# Mutating a minibinder against a DNA-binding protein

The target was a DNA-binding protein, or possibly one domain of it: MSGRRTAWNRASTNETGTGTAISDAAAAARQVEATRLLLGRGASELPQRPWLHEQQPPSAGDLIQHLLWRANGSGASVDASDVQAGLTLISAAREEMNGLETALLFLARAEGLTWPQISQSLGLRSAQAAQQRFDRLSGRPEAD

Its site combined helices and loops, with hydrophobic and charged side chains close together.

The starting design was a 64-residue helical minibinder: SVDLKKIKEFLKKHKEINSPVFRKLFYLFRIYERAEEKGLNPNKEEVDEVLQIAFEEALRYLEQ

Structure prediction before any mutation:
Amino acid sequence: MSGRRTAWNRASTNETGTGTAISDAAAAARQVEATRLLLGRGASELPQRPWLHEQQPPSAGDLIQHLLWRANGSGASVDASDVQAGLTLISAAREEMNGLETALLFLARAEGLTWPQISQSLGLRSAQAAQQRFDRLSGRPEAD
Amino acid sequence: SVDLKKIKEFLKKHKEINSPVFRKLFYLFRIYERAEEKGLNPNKEEVDEVLQIAFEEALRYLEQ
């Protein structure tokens, strides 16, 4: 059983352990609420993206962009709760982009692109840098 | 090697989970399926490993 390790109380205790276990759940709950708020302020009217299933909400990135578009005066007015919701979703948007980069690098390797080709496209200084970035994003052990 | 049937059943069972972890696994799985259809799998061992890691991450996400 062991349910939870005591990971939440560890180590760099103030840095990772305790905060990670409890803080992650609290952060997820805040992201759900932020999404719900922004959907109620007009984001539910966004056209469905063809790569989302009907039951999925717009991405965090789209929700933030719609909020900023409203702030231009182009939709429902924006208040402090809207802005706090957008700020709450920043980490979710970063996670989304990291996942997209991982998937794109995975696709590149599955299509046979070499690390020099990938490095050039990513604007990195070397093939080794591209490989290390992919290893980090994907969770692979580093080759070197 | 990667157990594609197991991953496919896993994704179907949890299709309503809206998280970046699951979205990433879904993309990787679909990319892998297309590569298998083509019959050309450059860097297959690397690609297998990354798909497996993403699957294990999604399993851990559910177990908390």

All structures and binding outcomes here were computed, with no measurements behind them. Mutations and residues belong to the binder unless marked as the target's.

## N18Y/I53Y

With N18Y/I53Y in place, the binder was predicted to fall far short of the starting design. Loop residue N18 had touched target P57, and tyrosine also reached target W8 and Q56. In helix 3, Y53 kept target R140 but traded target G139 for P141. The binder shifted, perhaps to accommodate the bulky rings.

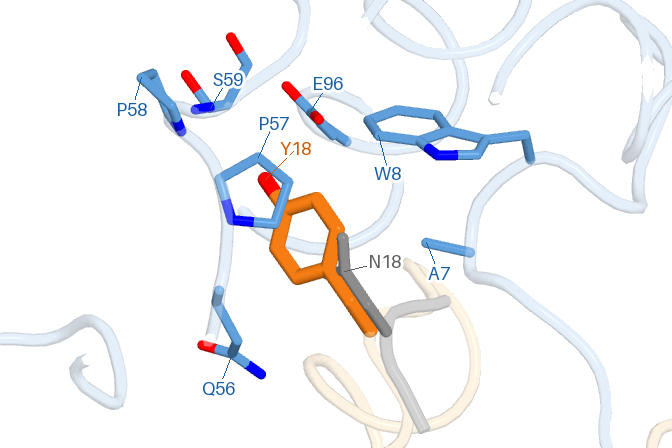
N18Y near target W8, Q56 and P57, with the old side chain gray, the new one orange and target residues blue. Only one of the repeated predictions is pictured each time, with dashes for its possible hydrogen bonds; the description keeps to bonds found in a majority of the models.

## I31L/Y32W

When the binder carried I31L/Y32W, its predicted affinity fell. Both helix 2 positions kept their partners: target A103, F106 and L107 for residue 31, and target F106 for residue 32. Binder L51 lost target F106, suggesting that the altered shapes disturbed nearby packing.

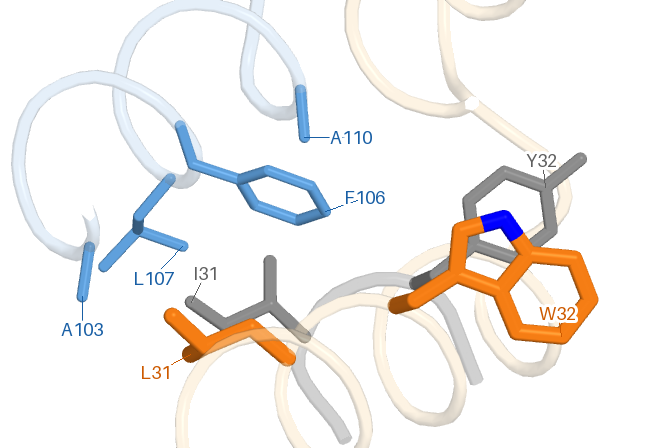
I31L/Y32W beside target A103, F106 and L107.

## P42I/N43A

The computed outcome of P42I/N43A was a greatly destabilized complex, with no reliable placement of the binder. In this loop, P42 had rested against target A110 and G112, while N43 hydrogen-bonded to the backbone and side chain of target R109. Alanine's methyl group cannot form such bonds, though losing proline's rigidity may also have mattered.

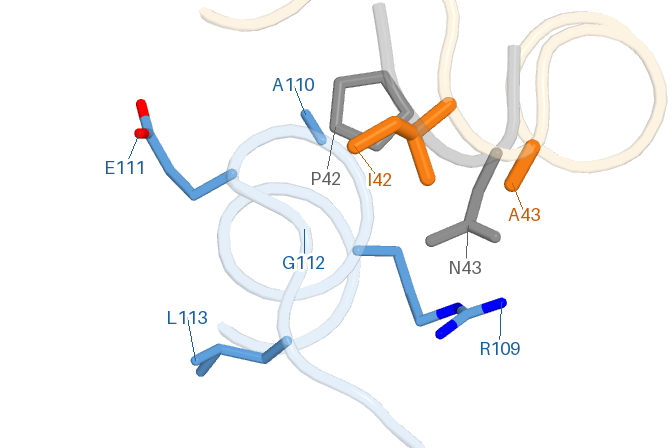
P42I/N43A beside target R109, A110 and G112.

## E16K/I31L

With E16K/I31L, the modelled binder greatly underperformed the starting design. Loop residue E16 had grazed target Q55, and lysine lay more firmly against it. L31 kept isoleucine's partners, while Y27 lost target A103. These small differences did not explain the size of the drop.

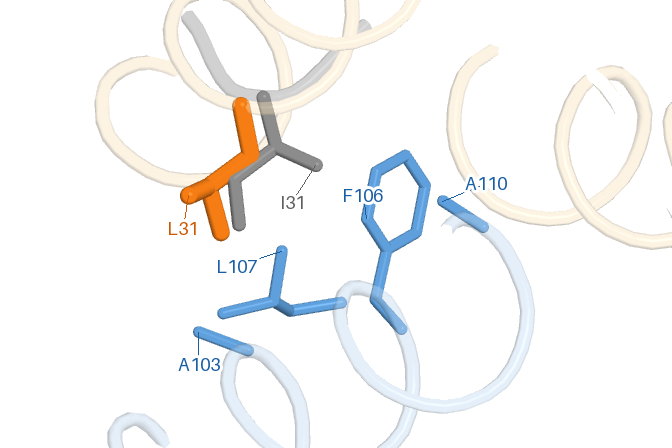
I31L beside target A103, F106 and L107.

## L28V/E46D

Once the binder carried L28V/E46D, its expected affinity fell steeply, and its position became uncertain. L28 in helix 2 had contacted target A103 and F106, and E46 in helix 3 had formed a salt bridge with target R109. Both replacements kept the chemistry but shortened the side chain, so lost reach was a plausible cause.

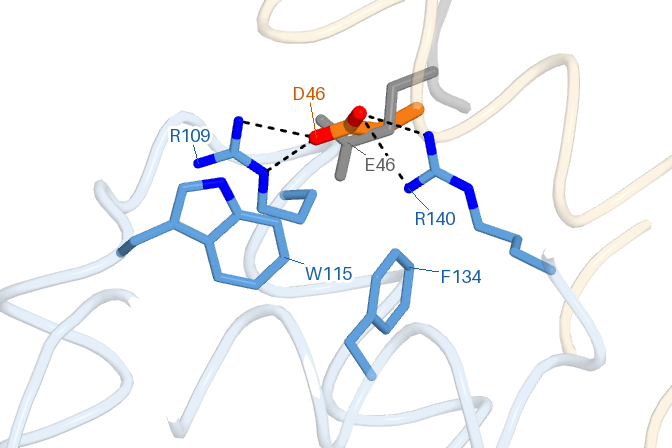
E46D near target R109, F134 and R140.

## E49Q/I53G

E49Q/I53G was predicted to destabilize the complex severely, leaving no dependable binding arrangement. E49 had paired with the positive charge of target R140, and I53 had lain against target G139 and R140. Glutamine lacks the charge, while glycine offers little packing surface and may have loosened helix 3.

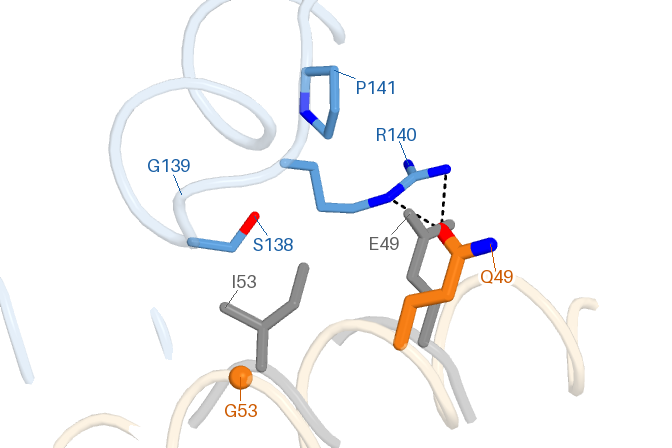
E49Q/I53G near target G139 and R140.

## F26W/V47L

With F26W/V47L in place, the binder outperformed the starting design in the prediction. W26 in helix 2 only brushed target H53, as phenylalanine had. L47 in helix 3 retained target F106, R109 and A110, and the binder shifted. Larger side chains may have filled space better, but the contacts did not settle the cause. Both mutations were carried forward.

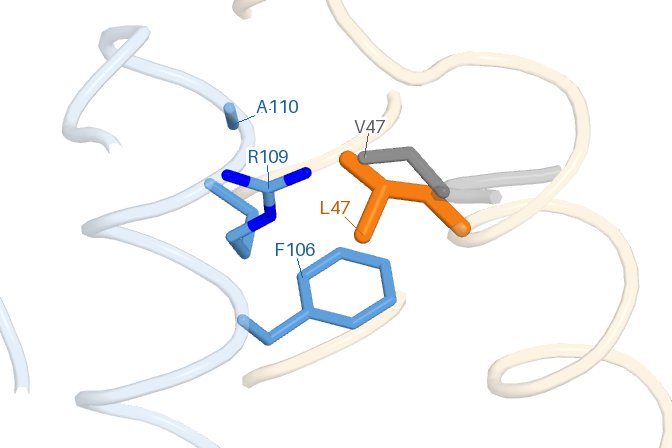
V47L beside target F106, R109 and A110.

## Y27N/P42K

When Y27N/P42K was added, predicted affinity rose. In helix 2, the smaller N27 largely gave up tyrosine's packing against target L100 and A103. P42 had by now only skimmed the target, whereas lysine settled against target G112. Binder R23 gained a hydrogen bond to the backbone of target P57, so removing the ring may have let helix 2 settle differently. Both mutations were kept.

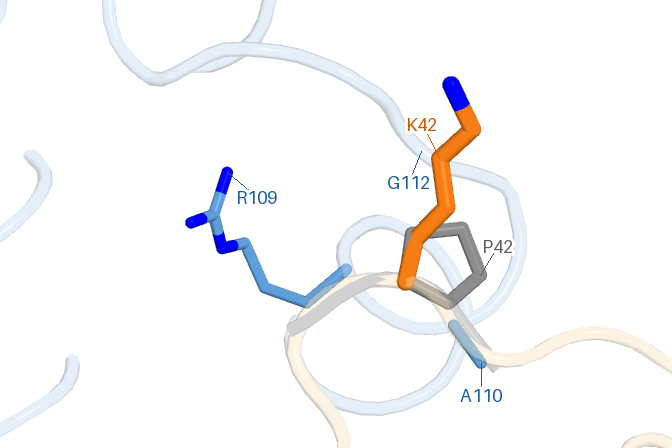
P42K near target R109, A110 and G112.

## E16G/L40K

The modelled outcome of E16G/L40K was a less stable complex than that of the best design so far. Both loop positions were marginal before and after, with residue 16 near target Q55 and residue 40 near target A110. Added flexibility might have contributed, as P20 lost target A92 and W26 lost target H53.

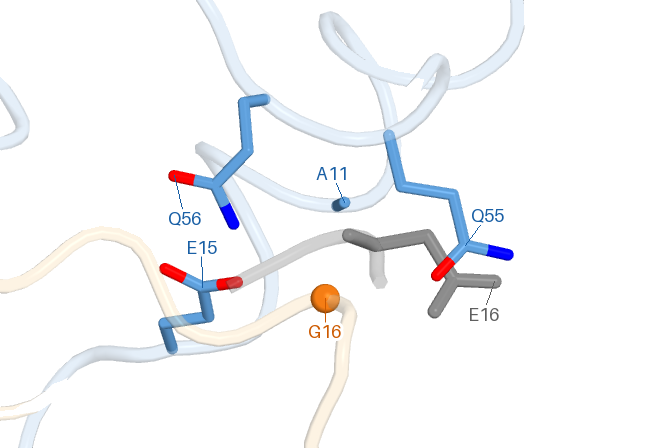
E16G near target Q55 and Q56.

## L28P/V50I

With L28P/V50I, the binder was predicted to trail the best design so far by a wide margin. Residue 28 kept target F106 but lost target A103. I50 in helix 3 retained valine's partners, target F106, F134, S138 and R140. Proline lacks a backbone hydrogen-bond donor and may have distorted helix 2.

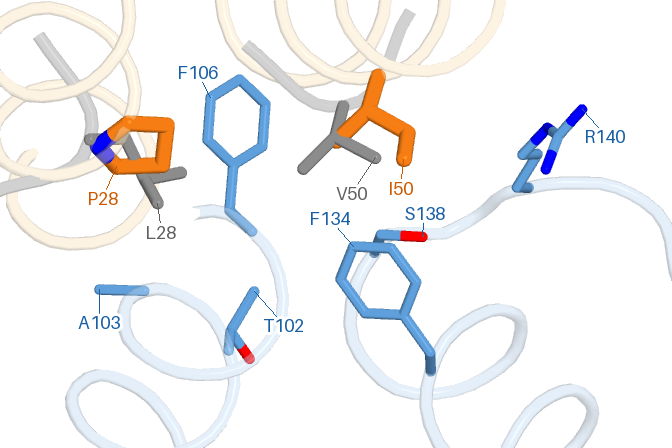
L28P/V50I among target A103, F106, F134 and S138.

## K15R/K38E

When the binder carried K15R/K38E, its computed affinity held steady. Loop residue 15 kept its backbone hydrogen bond to target H53 but lost target Q55. Reversing the charge at position 38 in helix 2 removed the salt bridge to target E111, suggesting that the bridge was dispensable or its loss was offset. Neither mutation was kept.

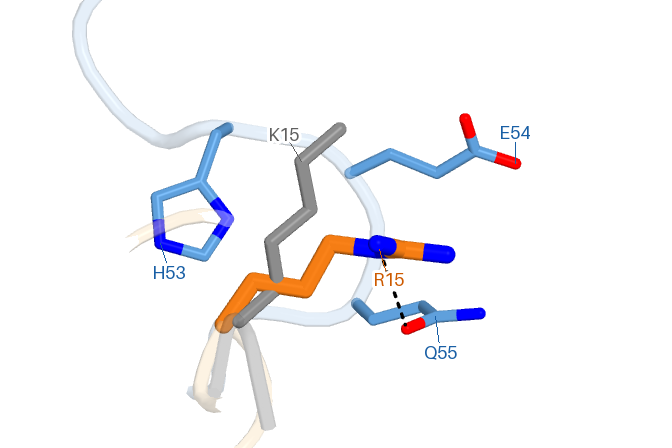
K15R beside target H53, E54 and Q55.

## K15Y/R30E

K15Y/R30E left the predicted stability of the complex about unchanged. Y15 still touched target Q55 but gave up its packing and hydrogen bond with target H53. In helix 2, R30 had only grazed target W51 and H53, whereas glutamate hydrogen-bonded to that histidine, possibly compensating. The variant was not adopted.

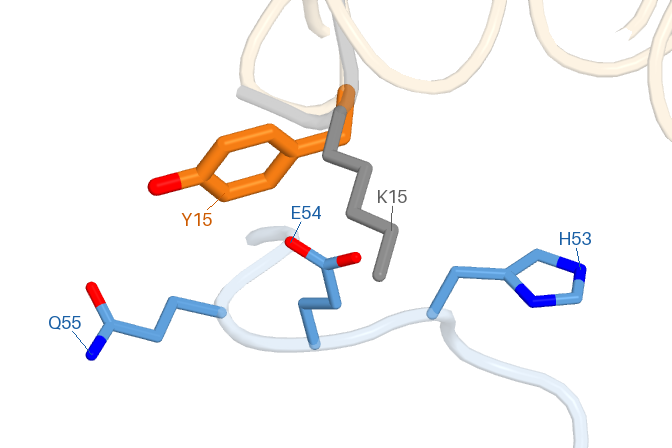
K15Y beside target H53, E54 and Q55.

## R23Q/V50I

With R23Q/V50I in place, the modelled binder underperformed the best design so far. R23 in helix 2 had bonded to the backbone of target P57 and formed a salt bridge with target E96. The shorter, neutral glutamine reached only the glutamate, with a hydrogen bond that was probably a poorer anchor. I50 again kept valine's partners, though its extra bulk could have contributed.

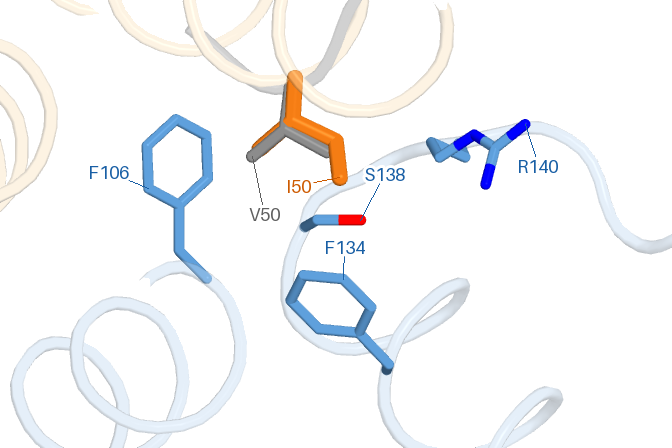
V50I among target F106, F134, S138 and R140.

## L28N/K38T

Once the binder carried L28N/K38T, its predicted affinity dropped sharply. N28 kept target F106 but lost target A103, and T38 lost the salt bridge to target E111. Since K15R/K38E had tolerated losing that bridge, the likelier cause was a polar amide placed against a hydrophobic surface.

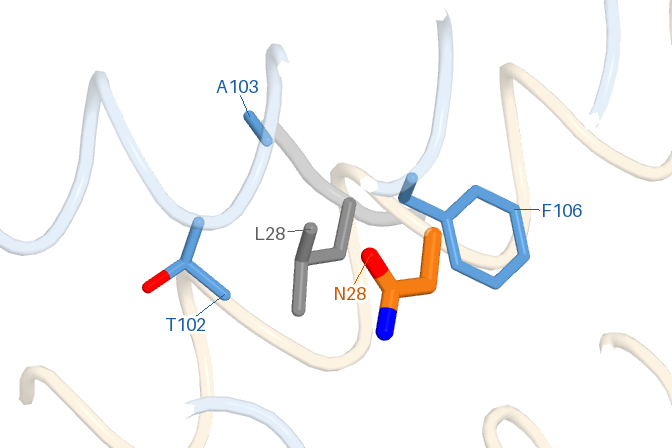
L28N beside target T102, A103 and F106.

## N18P/K38R

The computed outcome of N18P/K38R was a more stable complex. Loop residue 18 left target P57 for target V32 and T35, whose methyl groups plausibly suited proline's nonpolar ring. R38 preserved the salt bridge to target E111. Elsewhere, E46 gained a salt bridge with target R140, and Y61 reached target A28. Both mutations were carried forward.

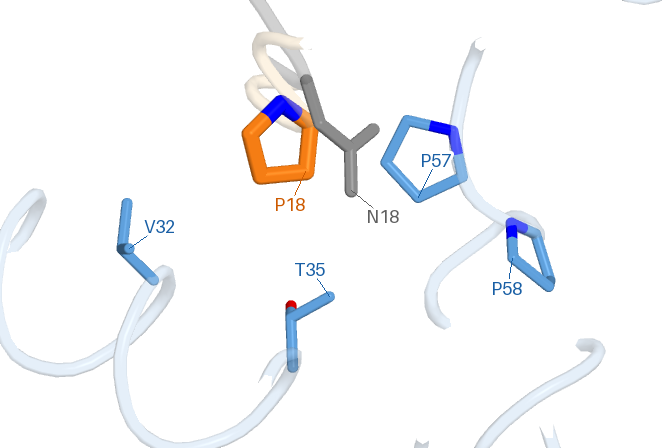
N18P near target V32, T35 and P57.

## R38H/N43E

With R38H/N43E, the binder was predicted to fall far behind the best design so far. Histidine, shorter than arginine and mostly neutral, lost the salt bridge to target E111. E43 gained one with target R109 but forfeited asparagine's hydrogen bonds. Charge pairing may have been no substitute for bonding to the target's backbone.

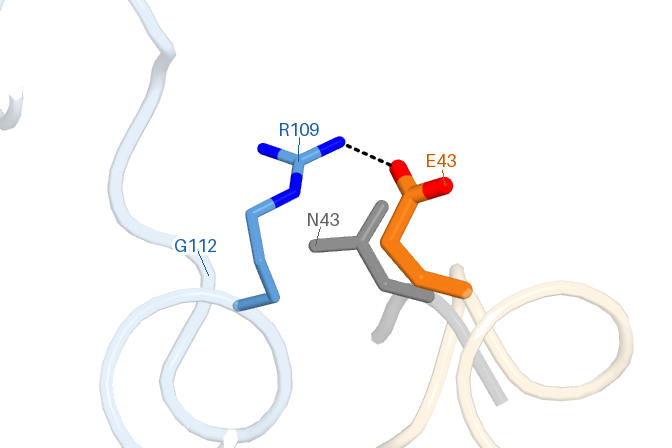
N43E beside target R109 and G112.

## What this target wants from a binder

The best design overall combined F26W/V47L, Y27N/P42K and N18P/K38R. Its interface was confidently modelled, and it was predicted to bind far better than the start.

Final sequence: SVDLKKIKEFLKKHKEIPSPVFRKLWNLFRIYERAEERGLNKNKEELDEVLQIAFEEALRYLEQ

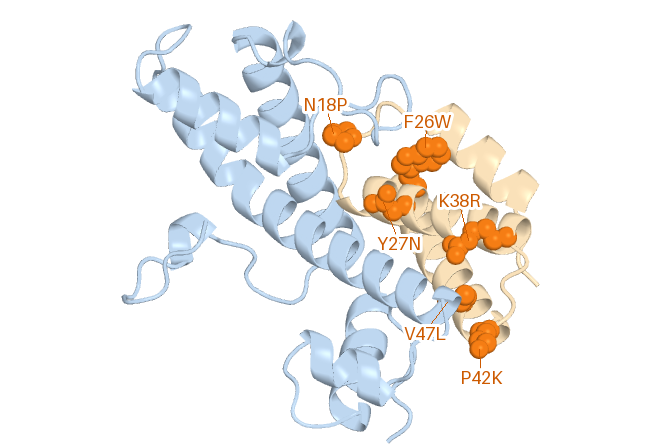
The final complex, with the target pale blue, the binder pale orange and side chains that differ from the start as orange spheres.

The predictions favored a hydrophobic center, with binder L28, I31, Y32, L47 and V50 gathered around target F106. Around it they favored polar side chains with suitable reach: R23 for target E96 and the backbone of target P57, N43 and E46 for target R109, and E49 with nonpolar I53 for target R140. At the edges, they favored designs with P18, W26, a small N27, K42 and R38, while positions 15, 30 and 38 tolerated some change.

Variants that shortened L28 or replaced it with proline or a polar residue were disfavored, as were those replacing R23, N43, E46, E49 or I53. Even the conservative I31L and V50I appeared only in variants with weaker predicted binding. Because every variant paired two mutations, these preferences for individual positions remain inferences.